User: The target is a TfoX/Sxy family protein from Microbulbifer: MSSEEELLSRVRKAFSQVPNVTERRMFGSMGFLVNGNLCIGCRPERIMCRIDPELHDKAIAQNGCRTVVMRGHEYRGWVYVDADSVRTQHSLKRWIDQALSYVESLPPKER

The starting binder is a nanobody: DVQLQASGGGSVQAGGSLRLSCVASQNPSSFRSFGWYRQVPGSQRERVALIMYDITAYAGSVEGRFTISRDNAKNSIYLQMNNLKPEDSAVYYCRAIRFGQYWGQGTQVTVSS

In silico complex, binder last:
């Protein structure tokens, strides 16, 4: 099992006890949706986390965490975390729990 | 199934202190995060403080005056409120996140000038 496959498998493990999780393929990544709200996007080299926008500045102060930028626009509340920064299951779970803490507070979506 | 019981509200003069308590019905280690919120009639609830692992965060209006803390042995989350101002008057609610969100009943804080 490659290290990239290990990251996806580790993310799946972190979601194993979470209710109402759906996985969806998303342009080279695997999306993990909770009650229809995107929580984690996983690629071999990093995860994308949807976190509380009020915690954004604290999050990006950590090494290996940076703001999601798409077409020149910064997305507050969305961060990339490098795979090298989450080598242990404990460190991975801390990021996933930050995302879950926010996303589990959101109204459910369908589709 | 998760129950949260908030207490410790009351009346105090400006500059005073209060300590709010929130007792959870389940082991606090099973929750992702806890927070304190407040609401003035006619407004939405606003987050005052959050604790998650070793991370704490505060609304700008209370930073330096309020401290959130956790005592896992007592299944309790606290909000120490110092140097209270009349604008801190509100109903305060605790919230926990675990497979959804759960709210305690409110406890009234009234700060007179």
């Amino acid at each position: 099992m490659s290290s990239e496959e290990e990251l996806l498998s580790r993310v799946r493990k972190a979601f194993s006890q979470v209710p109402n999780v759906t996985e969806r393929r998303m342009f080279g990544s695997m999306g993990f949706l909770v009650n229809g709200n995107l929580c984690i996007g996983c690629r071999p080299e990093r995860i994308m986390c949807r976190i509380d926008p009020e915690l954004h500045d604290k999050a990006i102060a950590q090494n290996g965490c940076r703001t999601v930028v798409m077409r020149g626009h910064e997305y507050r509340g969305w961060v990339y975390v490098d795979a090298d920064s989450v080598r242990t299951q404990h460190s991975l779970k801390r990021w996933i729990d930050q995302a879950l803490s926010y996303v589990e507070s959101l109204p459910p979506k369908e589709r | 199934d998760v129950q949260l019981q908030a207490s410790g509200g009351g009346s105090v003069q400006a500059g005073g202190s209060l300590r709010l308590s929130c007792v959870a019905s389940q082991n606090p280690s099973s929750f992702r995060s806890f927070g304190w919120y407040r609401q003035v009639p006619g407004s939405q609830r606003e987050r005052v403080a959050l604790i998650m692992y070793d991370i704490t965060a505060y609304a700008g209006s209370v930073e330096g005056r309020f401290t959130i803390s956790r005592d896992n042995a007592k299944n309790s989350i606290y909000l120490q409120m110092n140097n209270l101002k009349p604008e801190d008057s509100a109903v305060y609610y605790c919230r926990a996140i675990r497979f959804g969100q759960y709210w305690g009943q409110g406890t009234q804080v009234t700060v007179s000038s």

How does it sit on the target?

Advisor: With each chain numbered sequentially, not by an antibody scheme, binder Arg32 and Ser33 in CDR1, Met52, Tyr53 and Asp54 in CDR2, and Ile97 in CDR3 line the target's helix from Arg94 to Glu104. Binder Phe99 meets the target loop from Gln17 to Pro19, while binder Arg47, Leu50 and Thr56 face the target stretch from Asp52 to Lys58. All structures and binding effects here are computed, and would take experiments to confirm.

User: What does the first round, L50W in CDR2, do?

Advisor: It is expected to make little difference. Tryptophan rests against target Leu55 as leucine does, and binder Met52 picks up contact with target Asp97. The starting design remains the incumbent, the best so far and the base for the next edit.

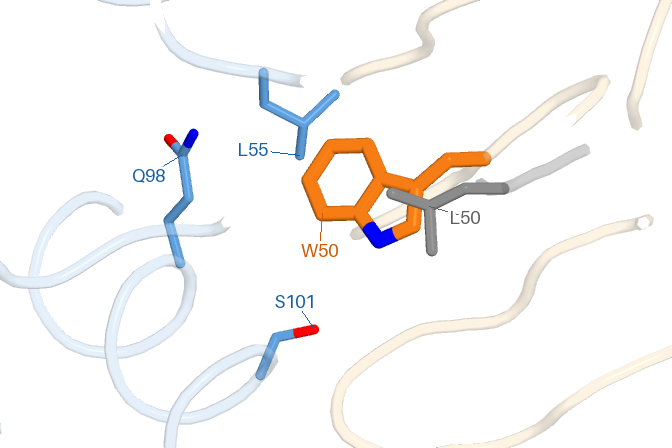
L50W near target Leu55, Gln98 and Ser101, with the old side chain gray, the new one orange and target residues blue. The close-ups each come from a single predicted structure, whose polar contacts are dashed; some don't hold up in repeat predictions, and the text doesn't count them.

User: What about Q101G in CDR3?

Advisor: That is expected to hurt. Glutamine only grazes target Glu104 and Ser105, and glycine has no lasting contact. Such light contacts hardly explain the loss.

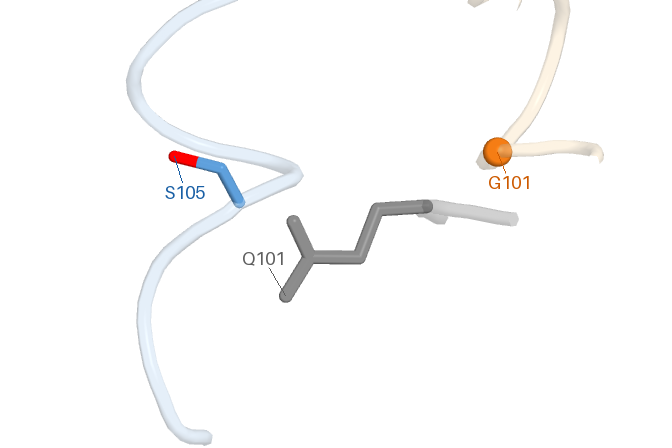
Q101G beside target Ser105.

User: And D54Q in CDR2?

Advisor: This variant is expected to be a weaker binder. Aspartate forms a salt bridge with target Arg94, whereas neutral glutamine finds no stable partner, suggesting that the negative charge matters.

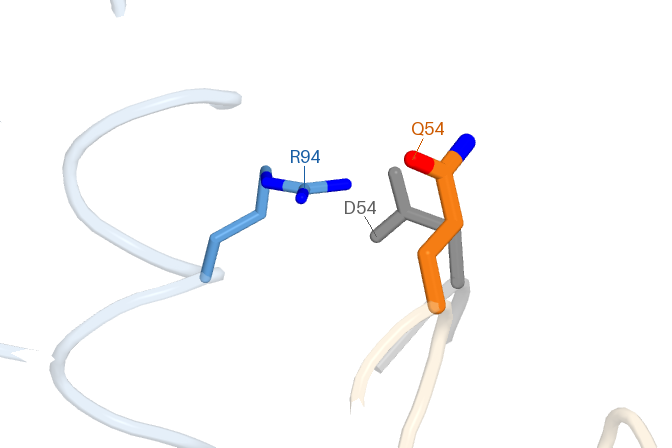
D54Q beside target Arg94.

User: How does Q101E fare?

Advisor: It is expected to hurt. Glutamate settles against target Ser105, which glutamine merely brushes, but its negative charge may be unwelcome near target Glu104.

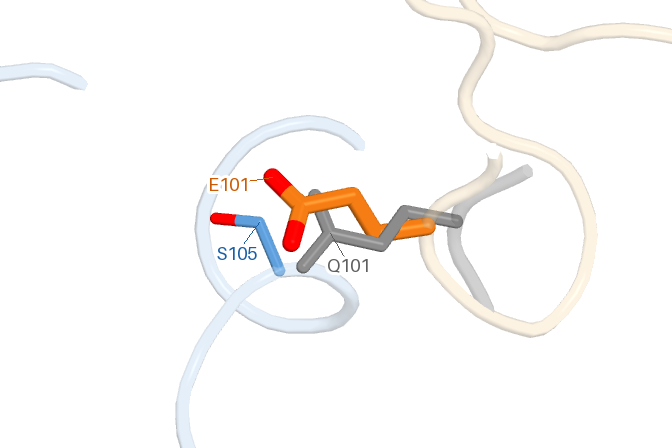
Q101E with target Ser105.

User: What happens with F99Y in CDR3?

Advisor: Predicted binding is about level, so the incumbent stays. Both rings lie against target Gln17, Val18 and Pro19, and the backbone hydrogen bond to target Glu104 persists. The added hydroxyl gains no partner.

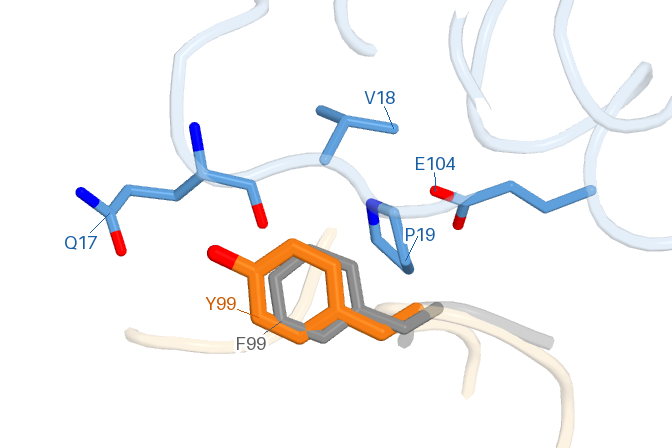
F99Y with target Gln17, Val18, Pro19 and Glu104.

User: And R32H in CDR1?

Advisor: The edit is expected to hurt. Arginine forms salt bridges with target Asp97 and Glu104 and stretches along Leu100, Ser101 and Glu104. Histidine keeps only target Leu100, probably because it is too short to cover the patch.

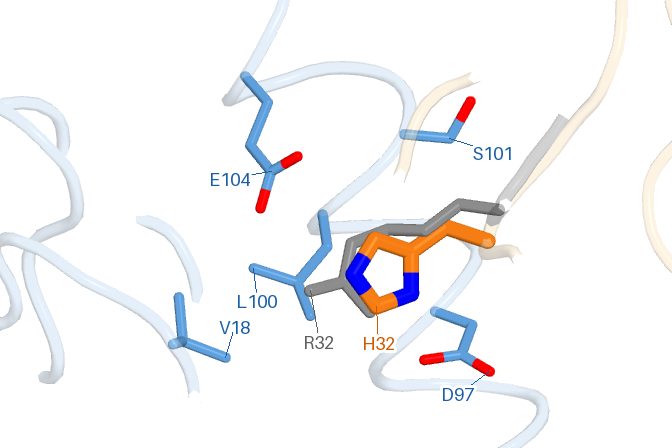
R32H among target Val18, Asp97, Leu100, Ser101 and Glu104.

User: What does R32G do?

Advisor: It is expected to be a far weaker binder. Glycine removes the side chain that supplies those salt bridges and helix contacts. The variant cannot be placed reliably on the target, so its own contacts are unknown.

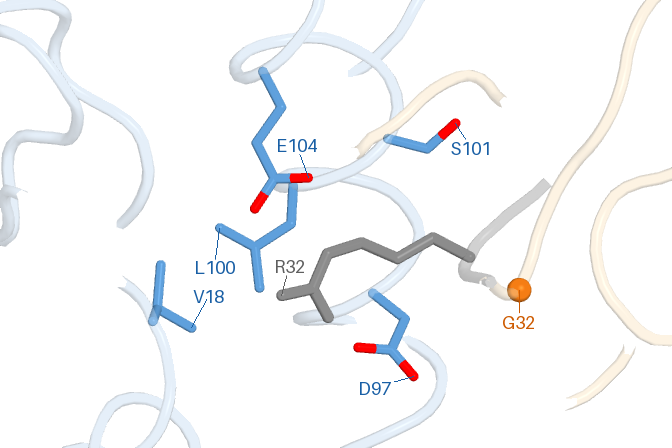
R32G overlaid on the incumbent's pose, with target Val18, Asp97, Leu100, Ser101 and Glu104.

User: How about Q101R?

Advisor: Arginine here is expected to hurt. It replaces glutamine's glancing contacts with a hydrogen bond to the backbone of target Ser105, so the contacts do not explain the result. Glycine and both charged replacements all trail neutral glutamine.

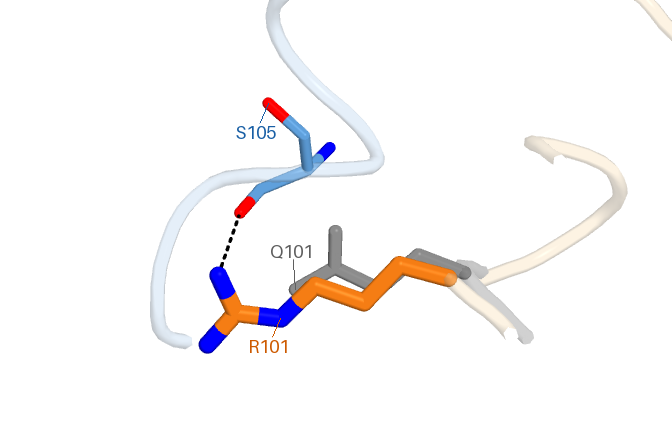
Q101R next to target Ser105.

User: What comes of R32Y?

Advisor: It is expected to help, and this design becomes the incumbent. Tyrosine gives up the salt bridges but covers target Asp97, Leu100, Ser101 and Glu104, without arginine's positive charge near target Lys93. Broad coverage with less repulsion may explain the gain.

CDR3 contacts change too. The backbone of binder Gly100 now hydrogen bonds to target Glu104, and binder Gln101 to the backbone of target Ser105, while binder Ile97 loses touch with target Glu104.

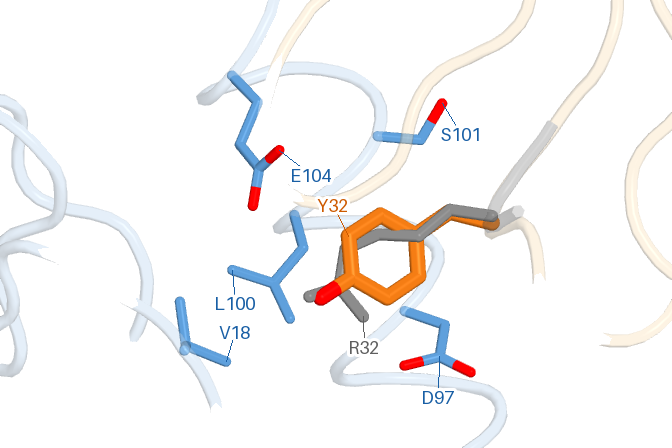
R32Y among target Val18, Asp97, Leu100, Ser101 and Glu104.

User: With R32Y carried forward, what does F99W do?

Advisor: No real change is expected, and phenylalanine stays. The larger ring meets the same target residues, Gln17, Val18 and Pro19, and the backbone bond holds. Binder Ile97 gains contact with target Glu104 and Ser105, to no evident benefit.

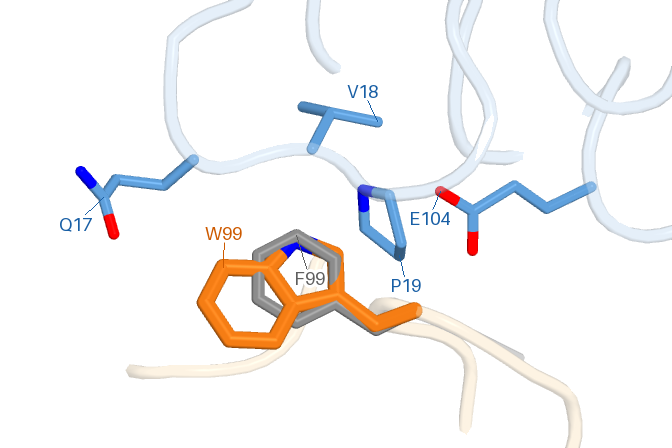
F99W with target Gln17, Val18, Pro19 and Glu104.

User: And F99A?

Advisor: This one is expected to be a weaker binder. Alanine retains target Pro19 and the backbone bond to target Glu104, but loses Gln17 and Val18. A methyl group seems too small to cover that loop.

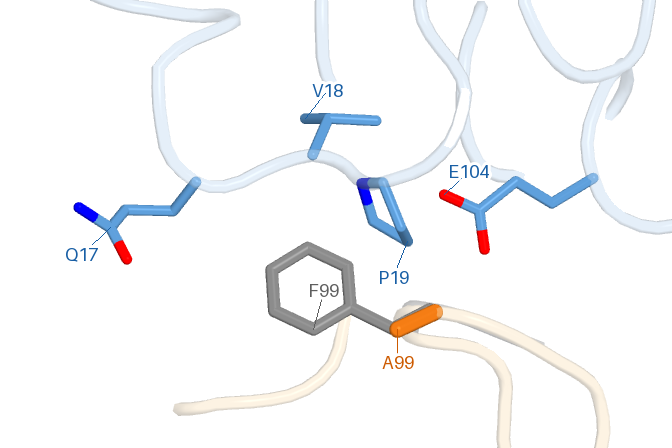
F99A facing target Gln17, Val18, Pro19 and Glu104.

User: What about F99H?

Advisor: The variant is expected to be a stronger binder and takes over as incumbent. Histidine preserves phenylalanine's contacts and adds a hydrogen bond to the backbone of target Gln17. None of the other rings makes that bond, so it plausibly explains the gain, even though binder Gln101 loses its hydrogen bond and packing with target Ser105.

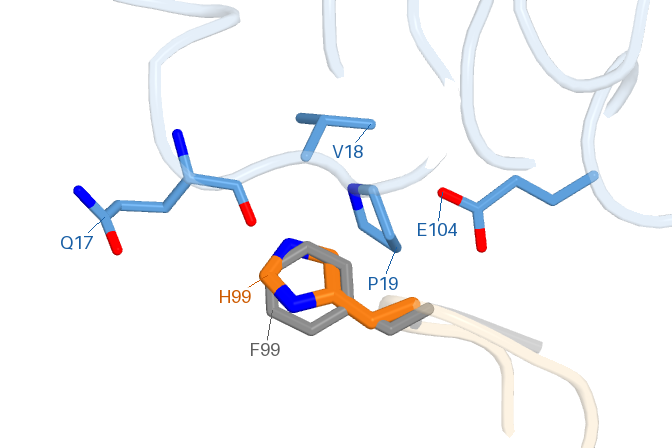
F99H with target Gln17, Val18, Pro19 and Glu104.

User: On top of R32Y and F99H, how does R95K in CDR3 fare?

Advisor: It is expected to be roughly neutral and is not kept. Both positive side chains only skim target Ser105. Binder Gln101 replaces Ile97 against that serine and gains a hydrogen bond to the backbone of target Glu104.

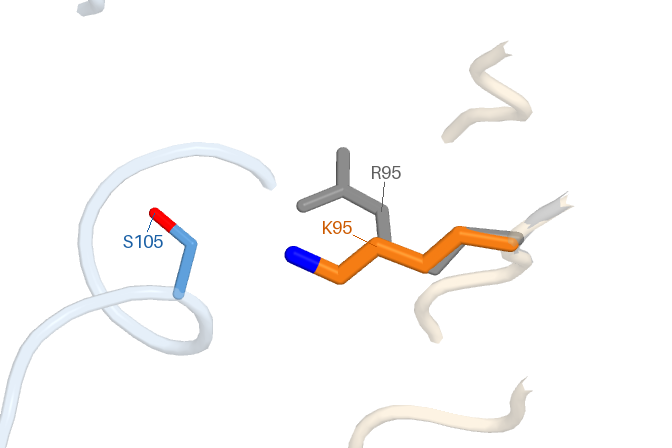
R95K near target Ser105.

User: And Y58S in CDR2?

Advisor: Expected binding stays much the same, and the incumbent stands. Neither tyrosine nor serine engages the target consistently, which is probably why removing the ring matters little.

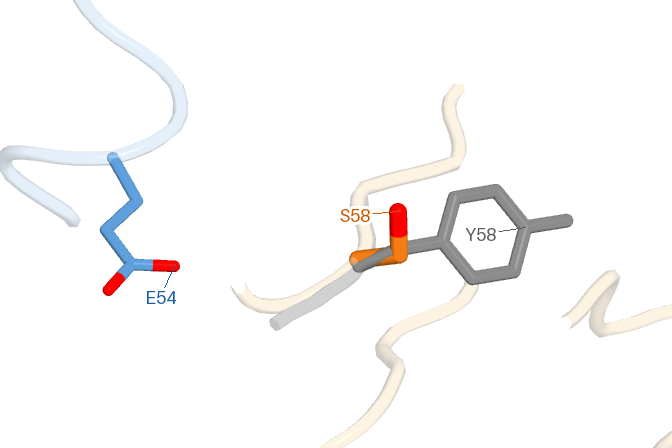
Y58S with target Glu54.

User: What does the L50R round show?

Advisor: The edit is expected to hurt badly. Arginine keeps leucine's contact with target Leu55 and adds salt bridges to target Asp52 and Glu54, while binder Ile97 leaves target Ser105. These contacts do not account for so large a drop. One possibility is crowding of positive charge, since binder Arg47 already pairs with those acids.

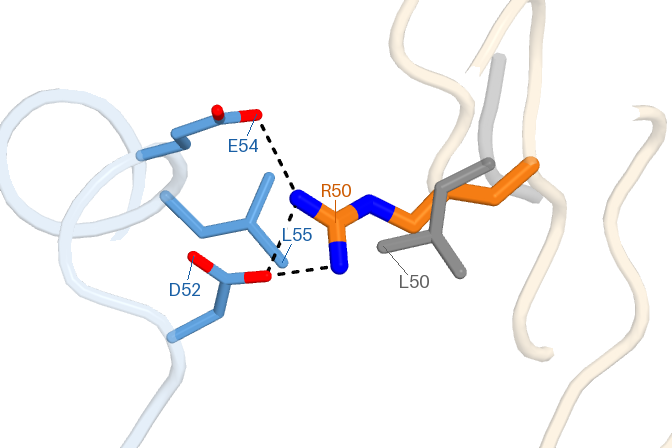
L50R beside target Asp52, Glu54 and Leu55.

User: How about S33H in CDR1?

Advisor: It is expected to be a much weaker binder. Like serine, histidine hydrogen bonds to target Ser101, and it also presses against that residue, while binder Ile97 loses target Ser105. The ring may be too bulky here, though the contacts alone do not establish that.

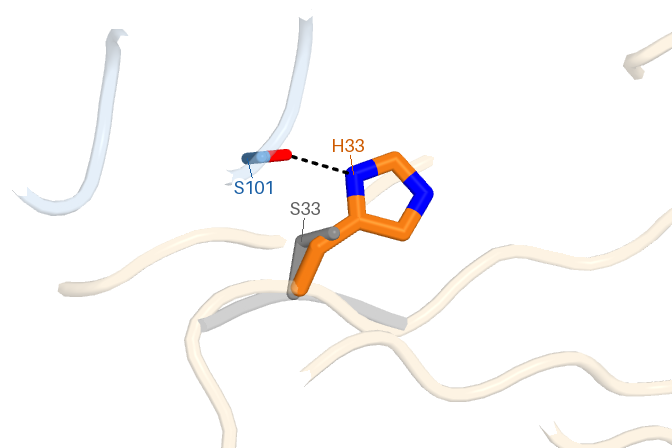
S33H beside target Ser101.

User: And Y32H?

Advisor: This is expected to hurt a great deal. Histidine hydrogen bonds to target Asp97 and still touches Asp97, Leu100 and Ser101, but lacks tyrosine's contact with Glu104. Binder Ile97 also parts from target Ser105. As with R32H, shorter reach is a plausible cause.

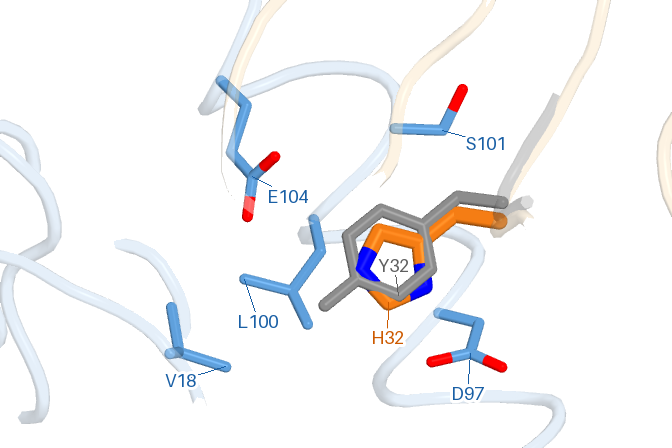
Y32H among target Val18, Asp97, Leu100, Ser101 and Glu104.

User: What happens with A57W in CDR2?

Advisor: Tryptophan is expected to help, giving a new incumbent. Alanine scarcely reaches target Leu55 and Lys58, whereas the indole lies against target Glu54 and Leu55, and binder Gln101 regains target Ser105. The broad ring apparently outweighs two losses: binder Arg47's salt bridge to target Glu54, and binder Leu50's contact with target Leu55.

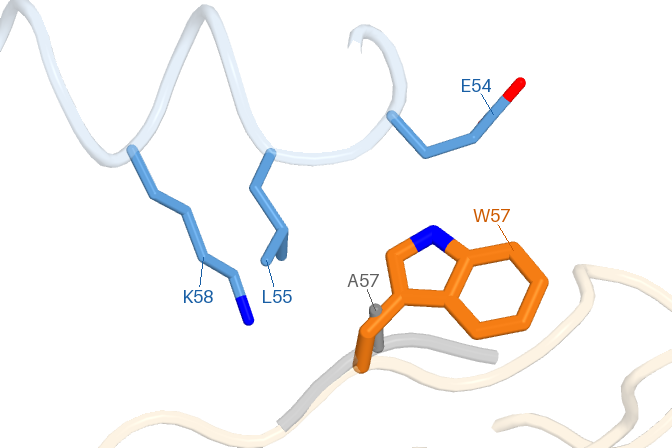
A57W beside target Glu54, Leu55 and Lys58.

User: With A57W included, what does Y32P do?

Advisor: The result is expected to be a far weaker binder. Of tyrosine's target partners, proline keeps only Asp97. Binder Ile97 and Gln101 both lose packing against target Ser105, although Gln101 gains a hydrogen bond to the backbone of target Glu104. Lost helix coverage is the likely cause, and proline may also distort CDR1.

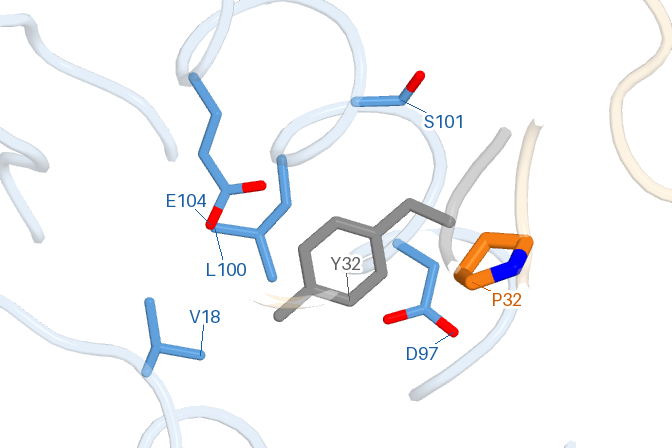
Y32P among target Val18, Asp97, Leu100, Ser101 and Glu104.

User: Which design is best overall?

Advisor: The incumbent carrying R32Y, A57W and F99H is expected to be a far stronger binder than the start, and its interface is modelled with confidence. Its sequence is: DVQLQASGGGSVQAGGSLRLSCVASQNPSSFYSFGWYRQVPGSQRERVALIMYDITWYAGSVEGRFTISRDNAKNSIYLQMNNLKPEDSAVYYCRAIRHGQYWGQGTQVTVSS

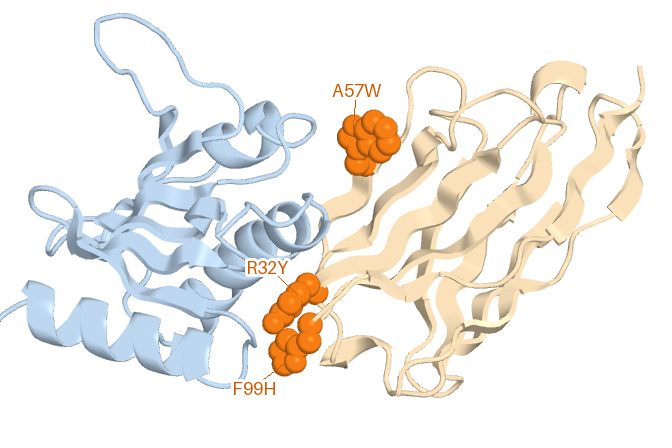
The final complex, with the target pale blue, the binder pale orange and the side chains changed by R32Y, A57W and F99H as orange spheres.

User: What does this target want from a binder?

Advisor: The predictions favor rings matched to three patches. Binder position 32 calls for a large side chain spanning the target helix from Asp97 to Glu104, with tyrosine the best tried. Position 99 suits a ring covering target Gln17 to Pro19, preferably histidine with its extra hydrogen bond. Position 57 suits tryptophan against target Glu54 and Leu55.

They also favor keeping the binder's small Ser33 at target Ser101, its acidic Asp54 at target Arg94 and its neutral Gln101 near target Ser105. They argue against short side chains or proline at binder position 32, alanine at 99, histidine at 33 and arginine at 50, even where the replacement offers a new hydrogen bond or salt bridge.